Side-chain requirements of a minibinder against a 2'-5' RNA ligase superfamily protein

An exposed β-strand poses a double chemical problem: its backbone needs hydrogen-bond partners once water is displaced, and its side chains need a complementary surface. On the target studied here, a 2'-5' RNA ligase superfamily protein, such a strand lay among helices and loops bearing both aromatic and charged groups. An 85-residue minibinder was varied against this site, with each design made from the running best and compared with it. All structures and outcomes were computed, so the verdicts reflect predicted interface scores rather than measured affinities.

Target sequence: MKPVENPQPSVVRLFPDYGDTVLWLNLPIDYELTGLPGDLVDELRAWELSYYASLTPEIKWKSAALATRFTEEGNRLAQRVADELGPGFEIEFRSYEEGVPTRRFRGIAAANATAVAAFTALVTESRDERLRISDAVASSGQGGITGWYAYAPRSGSVFESPPAGQE

Starting binder sequence: SLDYTGWKKYEFQLEGHTNIAYKNKDGDVYIEIIDNFTNNIVFEAFMKRATKKSFLQLIKAVRDDGQPEVIVKGLERLFEILFLQ

In silico complex, binder last:
């Protein structure tokens, strides 16, 4: 008997933020782990590079047209990734262009069984670091946690307090 | 959604980032550092009953990992606000 798939779609986020990928769970997803087609990965990399080229040193858009192109390309690529993964996944894209709302993209039927298996494994093994932190906040004032836990998404680094006696 | 009722909020700007900490009566601390251009969280932490010692341990771990200096500076300023003011 196969286990029942998660009835809620797994959310994959799409954005460039210095992670060597534009695909994110709670950590950046290495393209080599995705099973996505090489041409799609090339377009995702090109989109990331075009984003950096579209900013001034002061971290502003060089032009409104470049911000619009970032959004349009992001929407297109988010749908491409969603089509590979099908309805079990949802691609969330929040453009950095001012005034553009977050969009969510779903495929009708998975086009890429290899990518589905890869992303399913990534989701299964993924620890939601933000959920771990939110659970700690929600349980504050009760026993349990005695130290600290921290997370830096861009590098995927997790920091934990030393065990007692290893300071 | 998280409920910070009764927590004190501390917030300041540093080099294009918003640094936020929440502290409750028990000394628990939640921290987030946000890139103002993207609105992405670039650092997040929870500290149970934070002390000067545990906060300095956090800063050292972050620095030793090679995290961007703006994150380290934000944490150092939060340390001053929370423990030295």

In the starting model, the binder's fourth strand paired with target Gly147, Tyr149 and Tyr151. The preceding binder loop reached toward target Tyr51 and Tyr96, and the binder's first helix lay across target Trp148 and Phe159.

1. Ala45Lys/Phe46Val altered the fourth strand, where Ala45 had rested on target Ala150, and Phe46 had touched target Ala136 and Val137 while pairing with the Tyr149 backbone. The design was far inferior by the score. No reliable pose emerged. A buried lysine charge or the loss of aromatic bulk could have been responsible, but the effects were not separable.

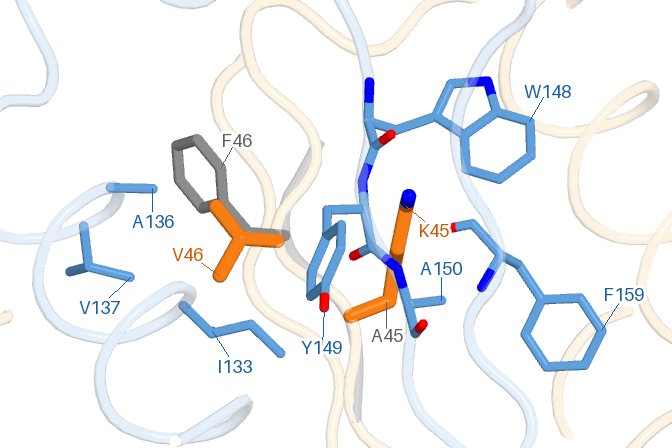
Ala45Lys/Phe46Val laid onto the earlier pose, with old side chains in gray, new ones in orange and target residues, including Val137, Tyr149 and Ala150, in blue. Each close-up shows one of several predicted models, with close polar atoms joined by dashes; a bond that most other predictions lack is treated as absent in the text.

2. Ala61Gln lengthened a first-helix residue that had only grazed target Trp148 and Phe159. Predicted binding was essentially unchanged, and the mutation was not kept. Gln61 lay against Trp148 and hydrogen-bonded to the backbone of target Glu160, gains perhaps offset by the cost of ordering and desolvating a flexible amide.

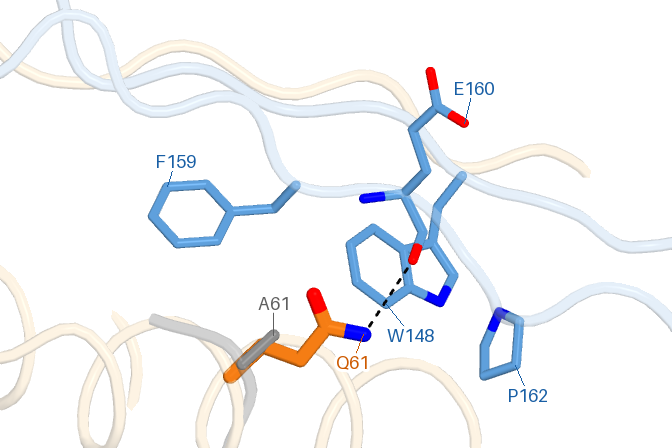
Ala61Gln beside target Trp148, Phe159, Glu160 and Pro162.

3. Phe37Asn/Asn40Glu changed the loop before the fourth strand. Phe37 had nestled among target Tyr51, Leu55, Ile59, Trp61 and Tyr96, while Asn40 had touched target Phe15 and hydrogen-bonded to Asp17, Arg94 and Tyr96. The pair was predicted to impair binding severely, and the binder could not be placed with confidence. Removing a ring from a hydrophobic pocket and bringing a carboxylate near Asp17 were both plausible causes.

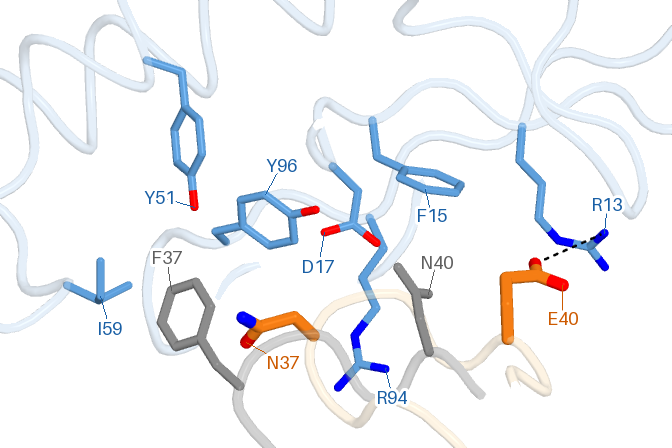
Phe37Asn/Asn40Glu with target residues including Phe15, Asp17, Tyr51, Ile59, Arg94 and Tyr96.

4. Tyr4Phe removed the hydroxyl from a ring near the binder's amino terminus that had leaned on target Val137. The design was about level by the score, so the starting sequence remained the running best. Phe4 kept the contact, suggesting that the hydroxyl mattered little, although binder Asp28 parted from target Ser140.

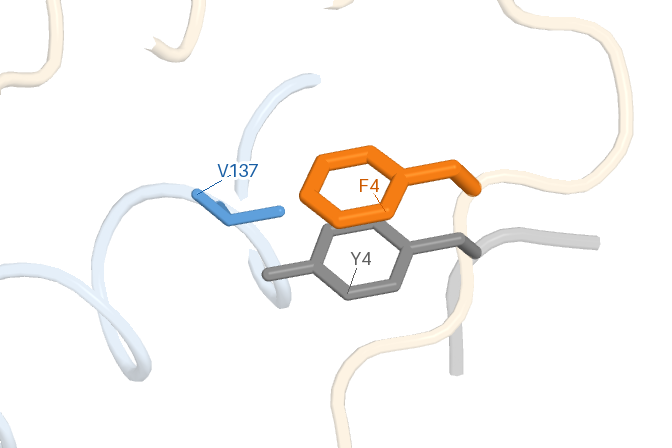
Tyr4Phe next to target Val137.

5. Asn24Ile put a branched hydrocarbon in the second strand, where asparagine had made only glancing contact with target Ser140. A large impairment of binding was predicted, and no dependable pose was found. So marginal a contact did not explain the result; the asparagine may have supported the binder's own fold.

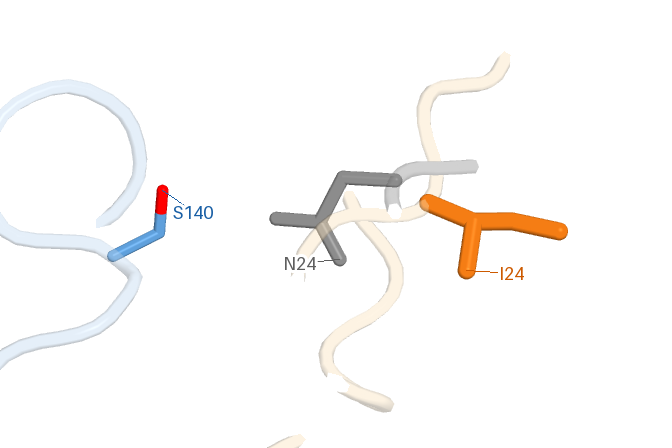
Asn24Ile superimposed on the earlier pose, near target Ser140.

6. Tyr4Gln exchanged the ring lying on target Val137 for a polar amide. This design was inferior by the score. Gln4 made no lasting target contact, and binder Leu2 and Trp7 lost their respective contacts with target Ser134 and Val137, although binder Gln57 reached target Pro162. Since phenylalanine had been tolerated, a ring here probably helped hold the amino-terminal segment against the target helix.

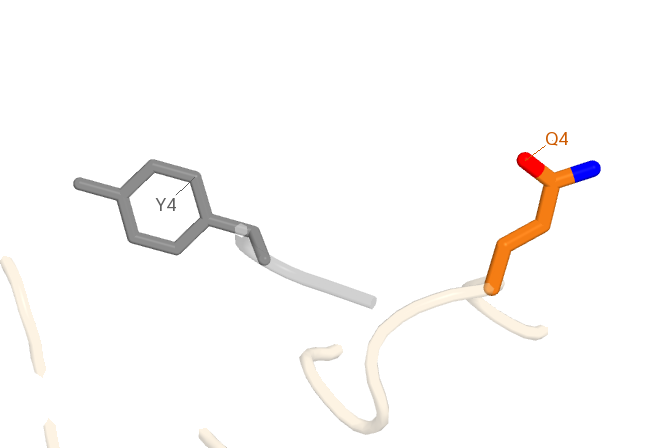
Tyr4Gln with the old binder laid onto the new pose and no target residue near enough to be drawn.

7. Phe37Pro/Phe46Met replaced both the loop ring seated in the pocket around target Ile59 and the strand ring beside target Ala136 and Val137. By the score, the result was greatly inferior, and its placement on the target was uncertain. Proline might have underfilled the pocket and bent the loop, though this design alone could not apportion the loss.

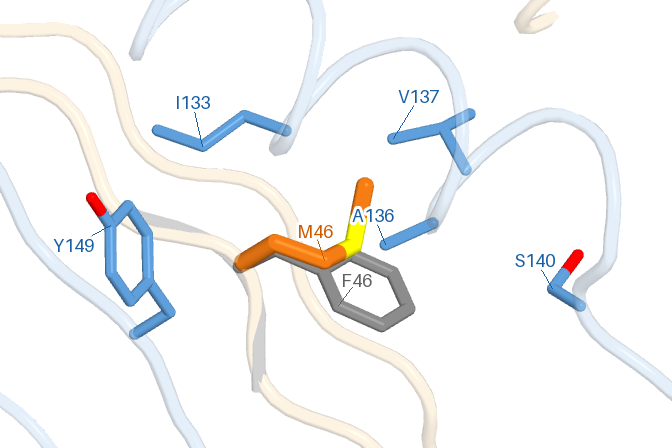
Phe46Met overlaid on the earlier pose, with target Ile133, Ala136, Val137, Ser140 and Tyr149.

8. Asp26Glu added a methylene to an acidic loop residue that had just brushed target Gly141. The mutation was predicted to improve binding, and this design became the running best. Glu26 had no persistent target contact, and binder Asp28 no longer touched target Ser140. The contacts therefore left the gain unexplained.

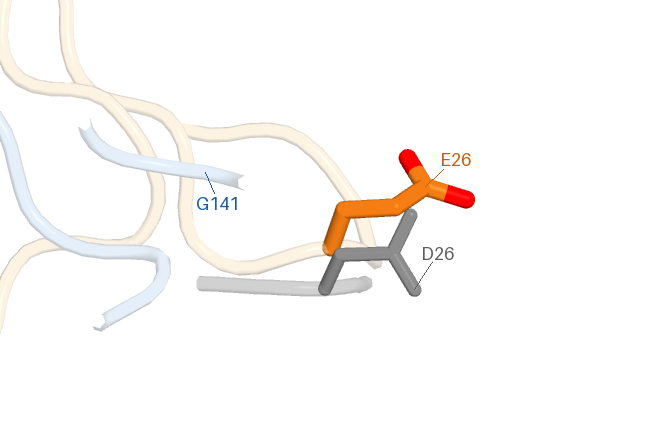
Asp26Glu near target Gly141.

9. Lys48Pro/Ala61Gly was made on the Glu26 background. In the fourth strand, Lys48 had shared a backbone hydrogen bond with target Gly147, while helical Ala61 had lightly touched target Trp148 and Phe159. The combination was predicted to impair binding. Pro48 lay against target Thr146, Gly147 and Trp148 without the hydrogen bond, and Gly61 merely skimmed Phe159. Proline's lack of an amide hydrogen may have frayed the strand pairing, and glycine may have loosened the helix.

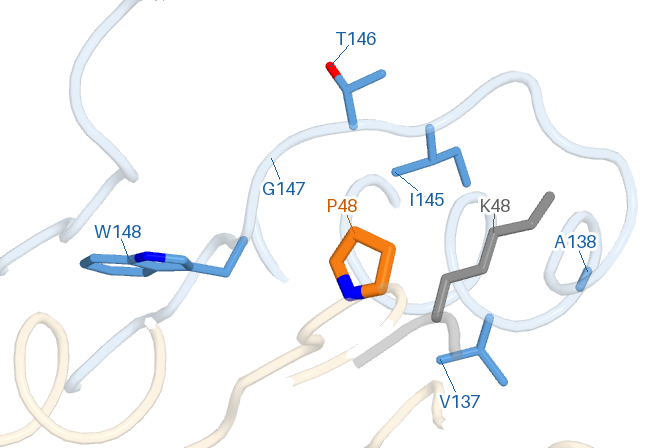
Lys48Pro with target residues including Thr146, Gly147 and Trp148.

10. Phe37Trp/Glu44Pro enlarged the ring in the pocket around target Ile59 and replaced a strand residue paired with the backbone of target Tyr151. The design proved far inferior by the score. Yet Trp37 stayed in the pocket, hydrogen-bonding to target Tyr51 and reaching Lys60, while Pro44 kept a backbone bond to Tyr151 and touched target Ile133 and Pro153. Binder Gln67 lost a hydrogen bond to target Ser157. Strain from proline in a strand, or from the bulkier indole, may have outweighed the added contacts.

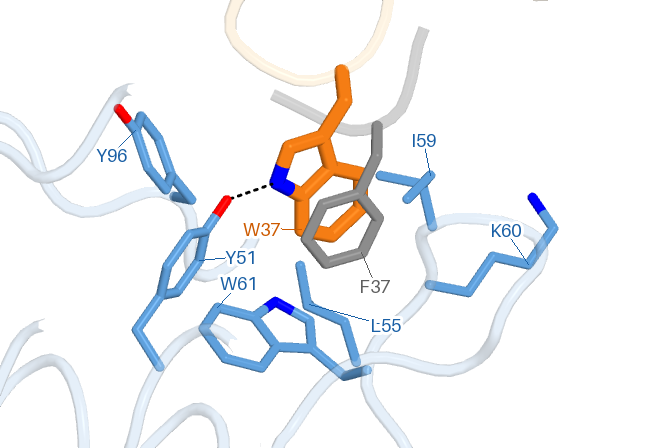
Phe37Trp among target Tyr51, Leu55, Ile59, Lys60, Trp61 and Tyr96.

11. Asp65Ser shortened a first-helix residue that had hydrogen-bonded to target Ser157 and touched Phe159. The mutant was inferior by the score. Ser65 still met Phe159 but lacked the hydrogen bond, presumably because its hydroxyl could not reach as far as the carboxylate.

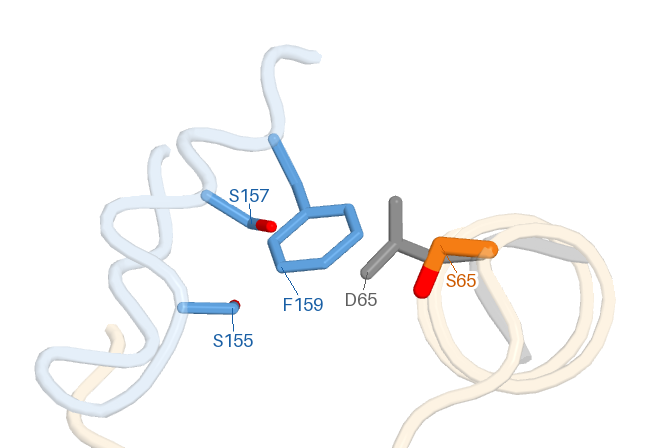
Asp65Ser beside target Ser155, Ser157 and Phe159.

12. Ala45Leu/Leu58Ile changed the strand residue facing target Ala150 and the helix residue resting on target Trp148. Binding was predicted to be greatly impaired. Leu45 touched both target residues and Ile58 stayed on Trp148, but binder Gln57 left that ring, while binder Arg49 gained contacts with target Gly141 and Gly144. Crowding at position 45 would also fit the earlier lysine design, although a β-branched residue in the helix could have contributed.

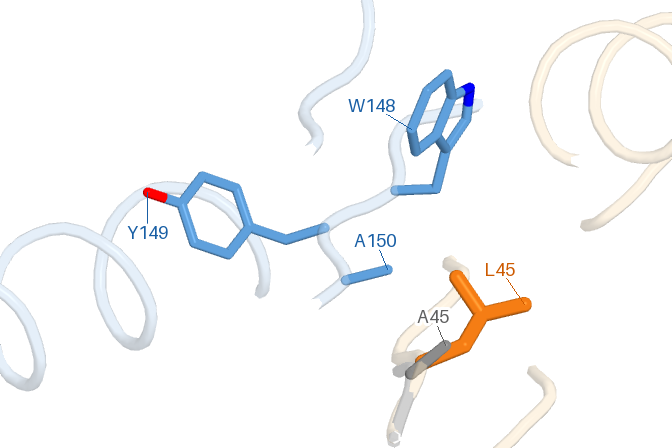
Ala45Leu opposite target Trp148, Tyr149 and Ala150.

13. Phe37Ile changed only the loop residue enclosed by target Tyr51, Leu55, Ile59, Trp61 and Tyr96. It was predicted to impair binding severely. Ile37 reached just Ile59, and binder Asn40 lost its hydrogen bond to target Arg94; new packing elsewhere, on target Arg154 and Ile133, did not compensate. Hydrophobicity alone thus seemed insufficient in a pocket suited to the reach and flat face of a phenyl ring.

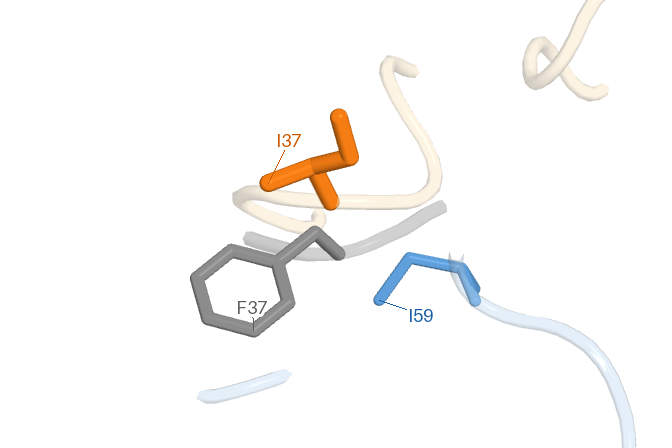
Phe37Ile and target Ile59, with the old binder laid onto the new pose.

14. Phe46Met/Ser54Ala altered the fourth strand and first helix. Phe46 had lain against target Val137 and Tyr149, pairing with the latter's backbone, and Ser54 had scarcely reached target Thr146 and Trp148. The design was superior by the score and became the running best, with both mutations joining Glu26. Met46 kept the packing and backbone bond with Tyr149 but left Val137. Ala54 and binder Met47 settled against Thr146, while binder Gln57 left Trp148. A flexible methionine and a helix-favoring alanine may have allowed a closer fit, but neither was tested alone.

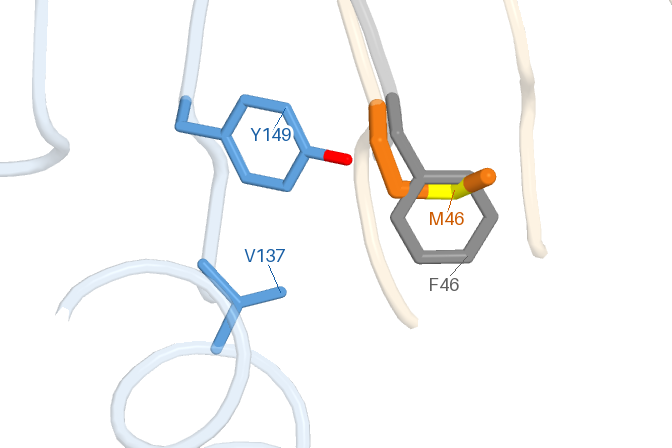
Phe46Met with target Val137 and Tyr149.

15. Glu44Ala/Asp65Tyr removed two carboxylates. Glu44 had paired with the backbone of target Tyr151, and Asp65 had hydrogen-bonded to target Ser157 while touching Phe159. A severe impairment of binding was predicted. Both new residues preserved those interactions, and Ala44 also met target Val137, but the pose shifted and binder Phe37 lost contact with target Tyr51 and Leu55. Either mutation might have moved the binder enough to unseat that ring partly.

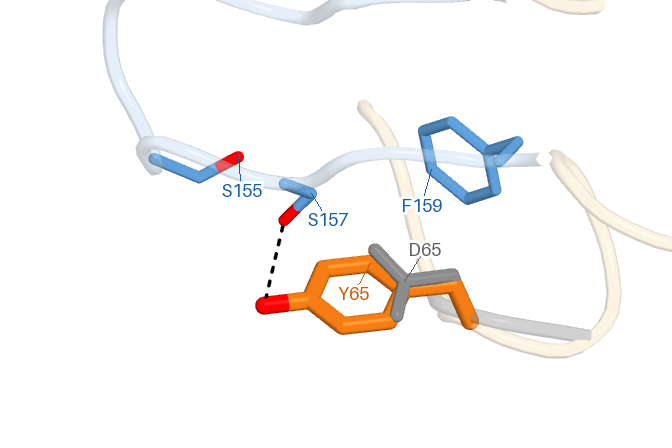
Asp65Tyr near target Ser155, Ser157 and Phe159, with the old binder superimposed on the new pose.

16. Asp35Ser/Phe43Tyr affected the third and fourth strands. Asp35 had formed a salt bridge with target Arg154 while lying near the like-charged target Asp17, and Phe43 had covered target Ala150. This design was far inferior by the score. Ser35 hardly reached Arg154, and Tyr43 touched target Ala150 and Ala152. Binder Met47 also parted from target Thr146, and binder Gln67 lost its bond to target Ser157. Losing the salt bridge or burying a hydroxyl probably cost more than any relief of repulsion returned.

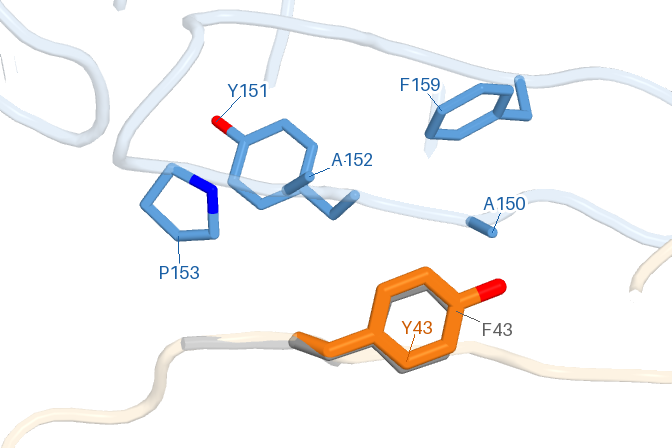
Phe43Tyr beside target Ala150, Tyr151, Ala152, Pro153 and Phe159.

17. Leu58Tyr introduced a phenol at the helix position resting on target Trp148. The mutation was predicted to impair binding greatly. Tyr58 touched Trp148 and extended to target Ala150, but binder Met47 again lost target Thr146, and binder Gln67 its bond to target Ser157. The larger side chain may have wedged the surfaces apart.

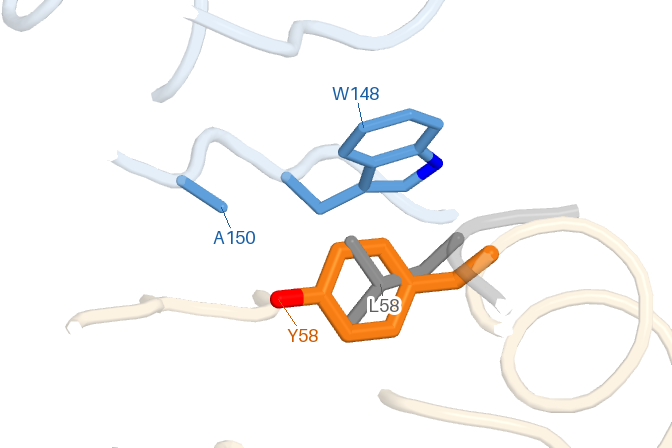
Leu58Tyr against target Trp148 and Ala150.

The best design overall was design 14, which carried Asp26Glu/Phe46Met/Ser54Ala. It was superior to the start by the score, and its interface was predicted with confidence.

Final binder sequence: SLDYTGWKKYEFQLEGHTNIAYKNKEGDVYIEIIDNFTNNIVFEAMMKRATKKAFLQLIKAVRDDGQPEVIVKGLERLFEILFLQ

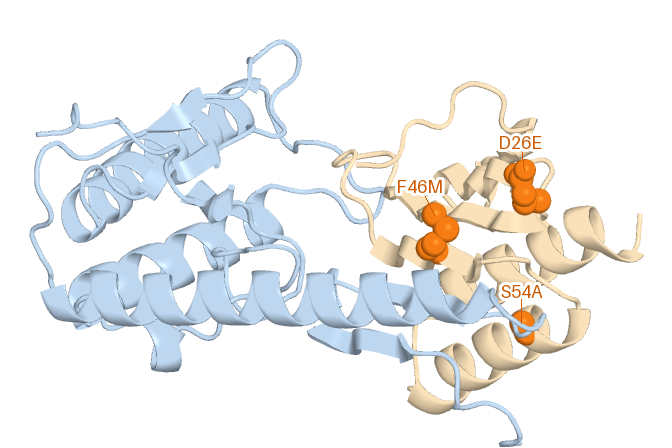
The final complex, with the target in pale blue, the binder in pale orange and side chains differing from the start as orange spheres.

The predictions favored a binder whose strand residues 44, 46 and 48 paired with the backbones of target Tyr151, Tyr149 and Gly147, supported by side chains of closely matched size. Single mutations gave the clearest preferences: phenylalanine at binder position 37 for the hydrophobic pocket, leucine over tyrosine at 58 against target Trp148, and aspartate over serine at 65 to reach target Ser157. At the binder's periphery they favored an aromatic ring at 4 and, for reasons the contacts did not reveal, Asn24 and Glu26.

Paired mutations gave less certain support for a small binder residue at 45 and phenylalanine at 43 over target Ala150, binder Asp35 opposite target Arg154, and a neutral amide at binder position 40 among target Asp17, Arg94 and Tyr96. Binder Met46 and Ala54 were favored together. The predictions disfavored designs with proline in the pairing strand, substitutes for Phe37 or added bulk over target Ala150, even where new contacts formed.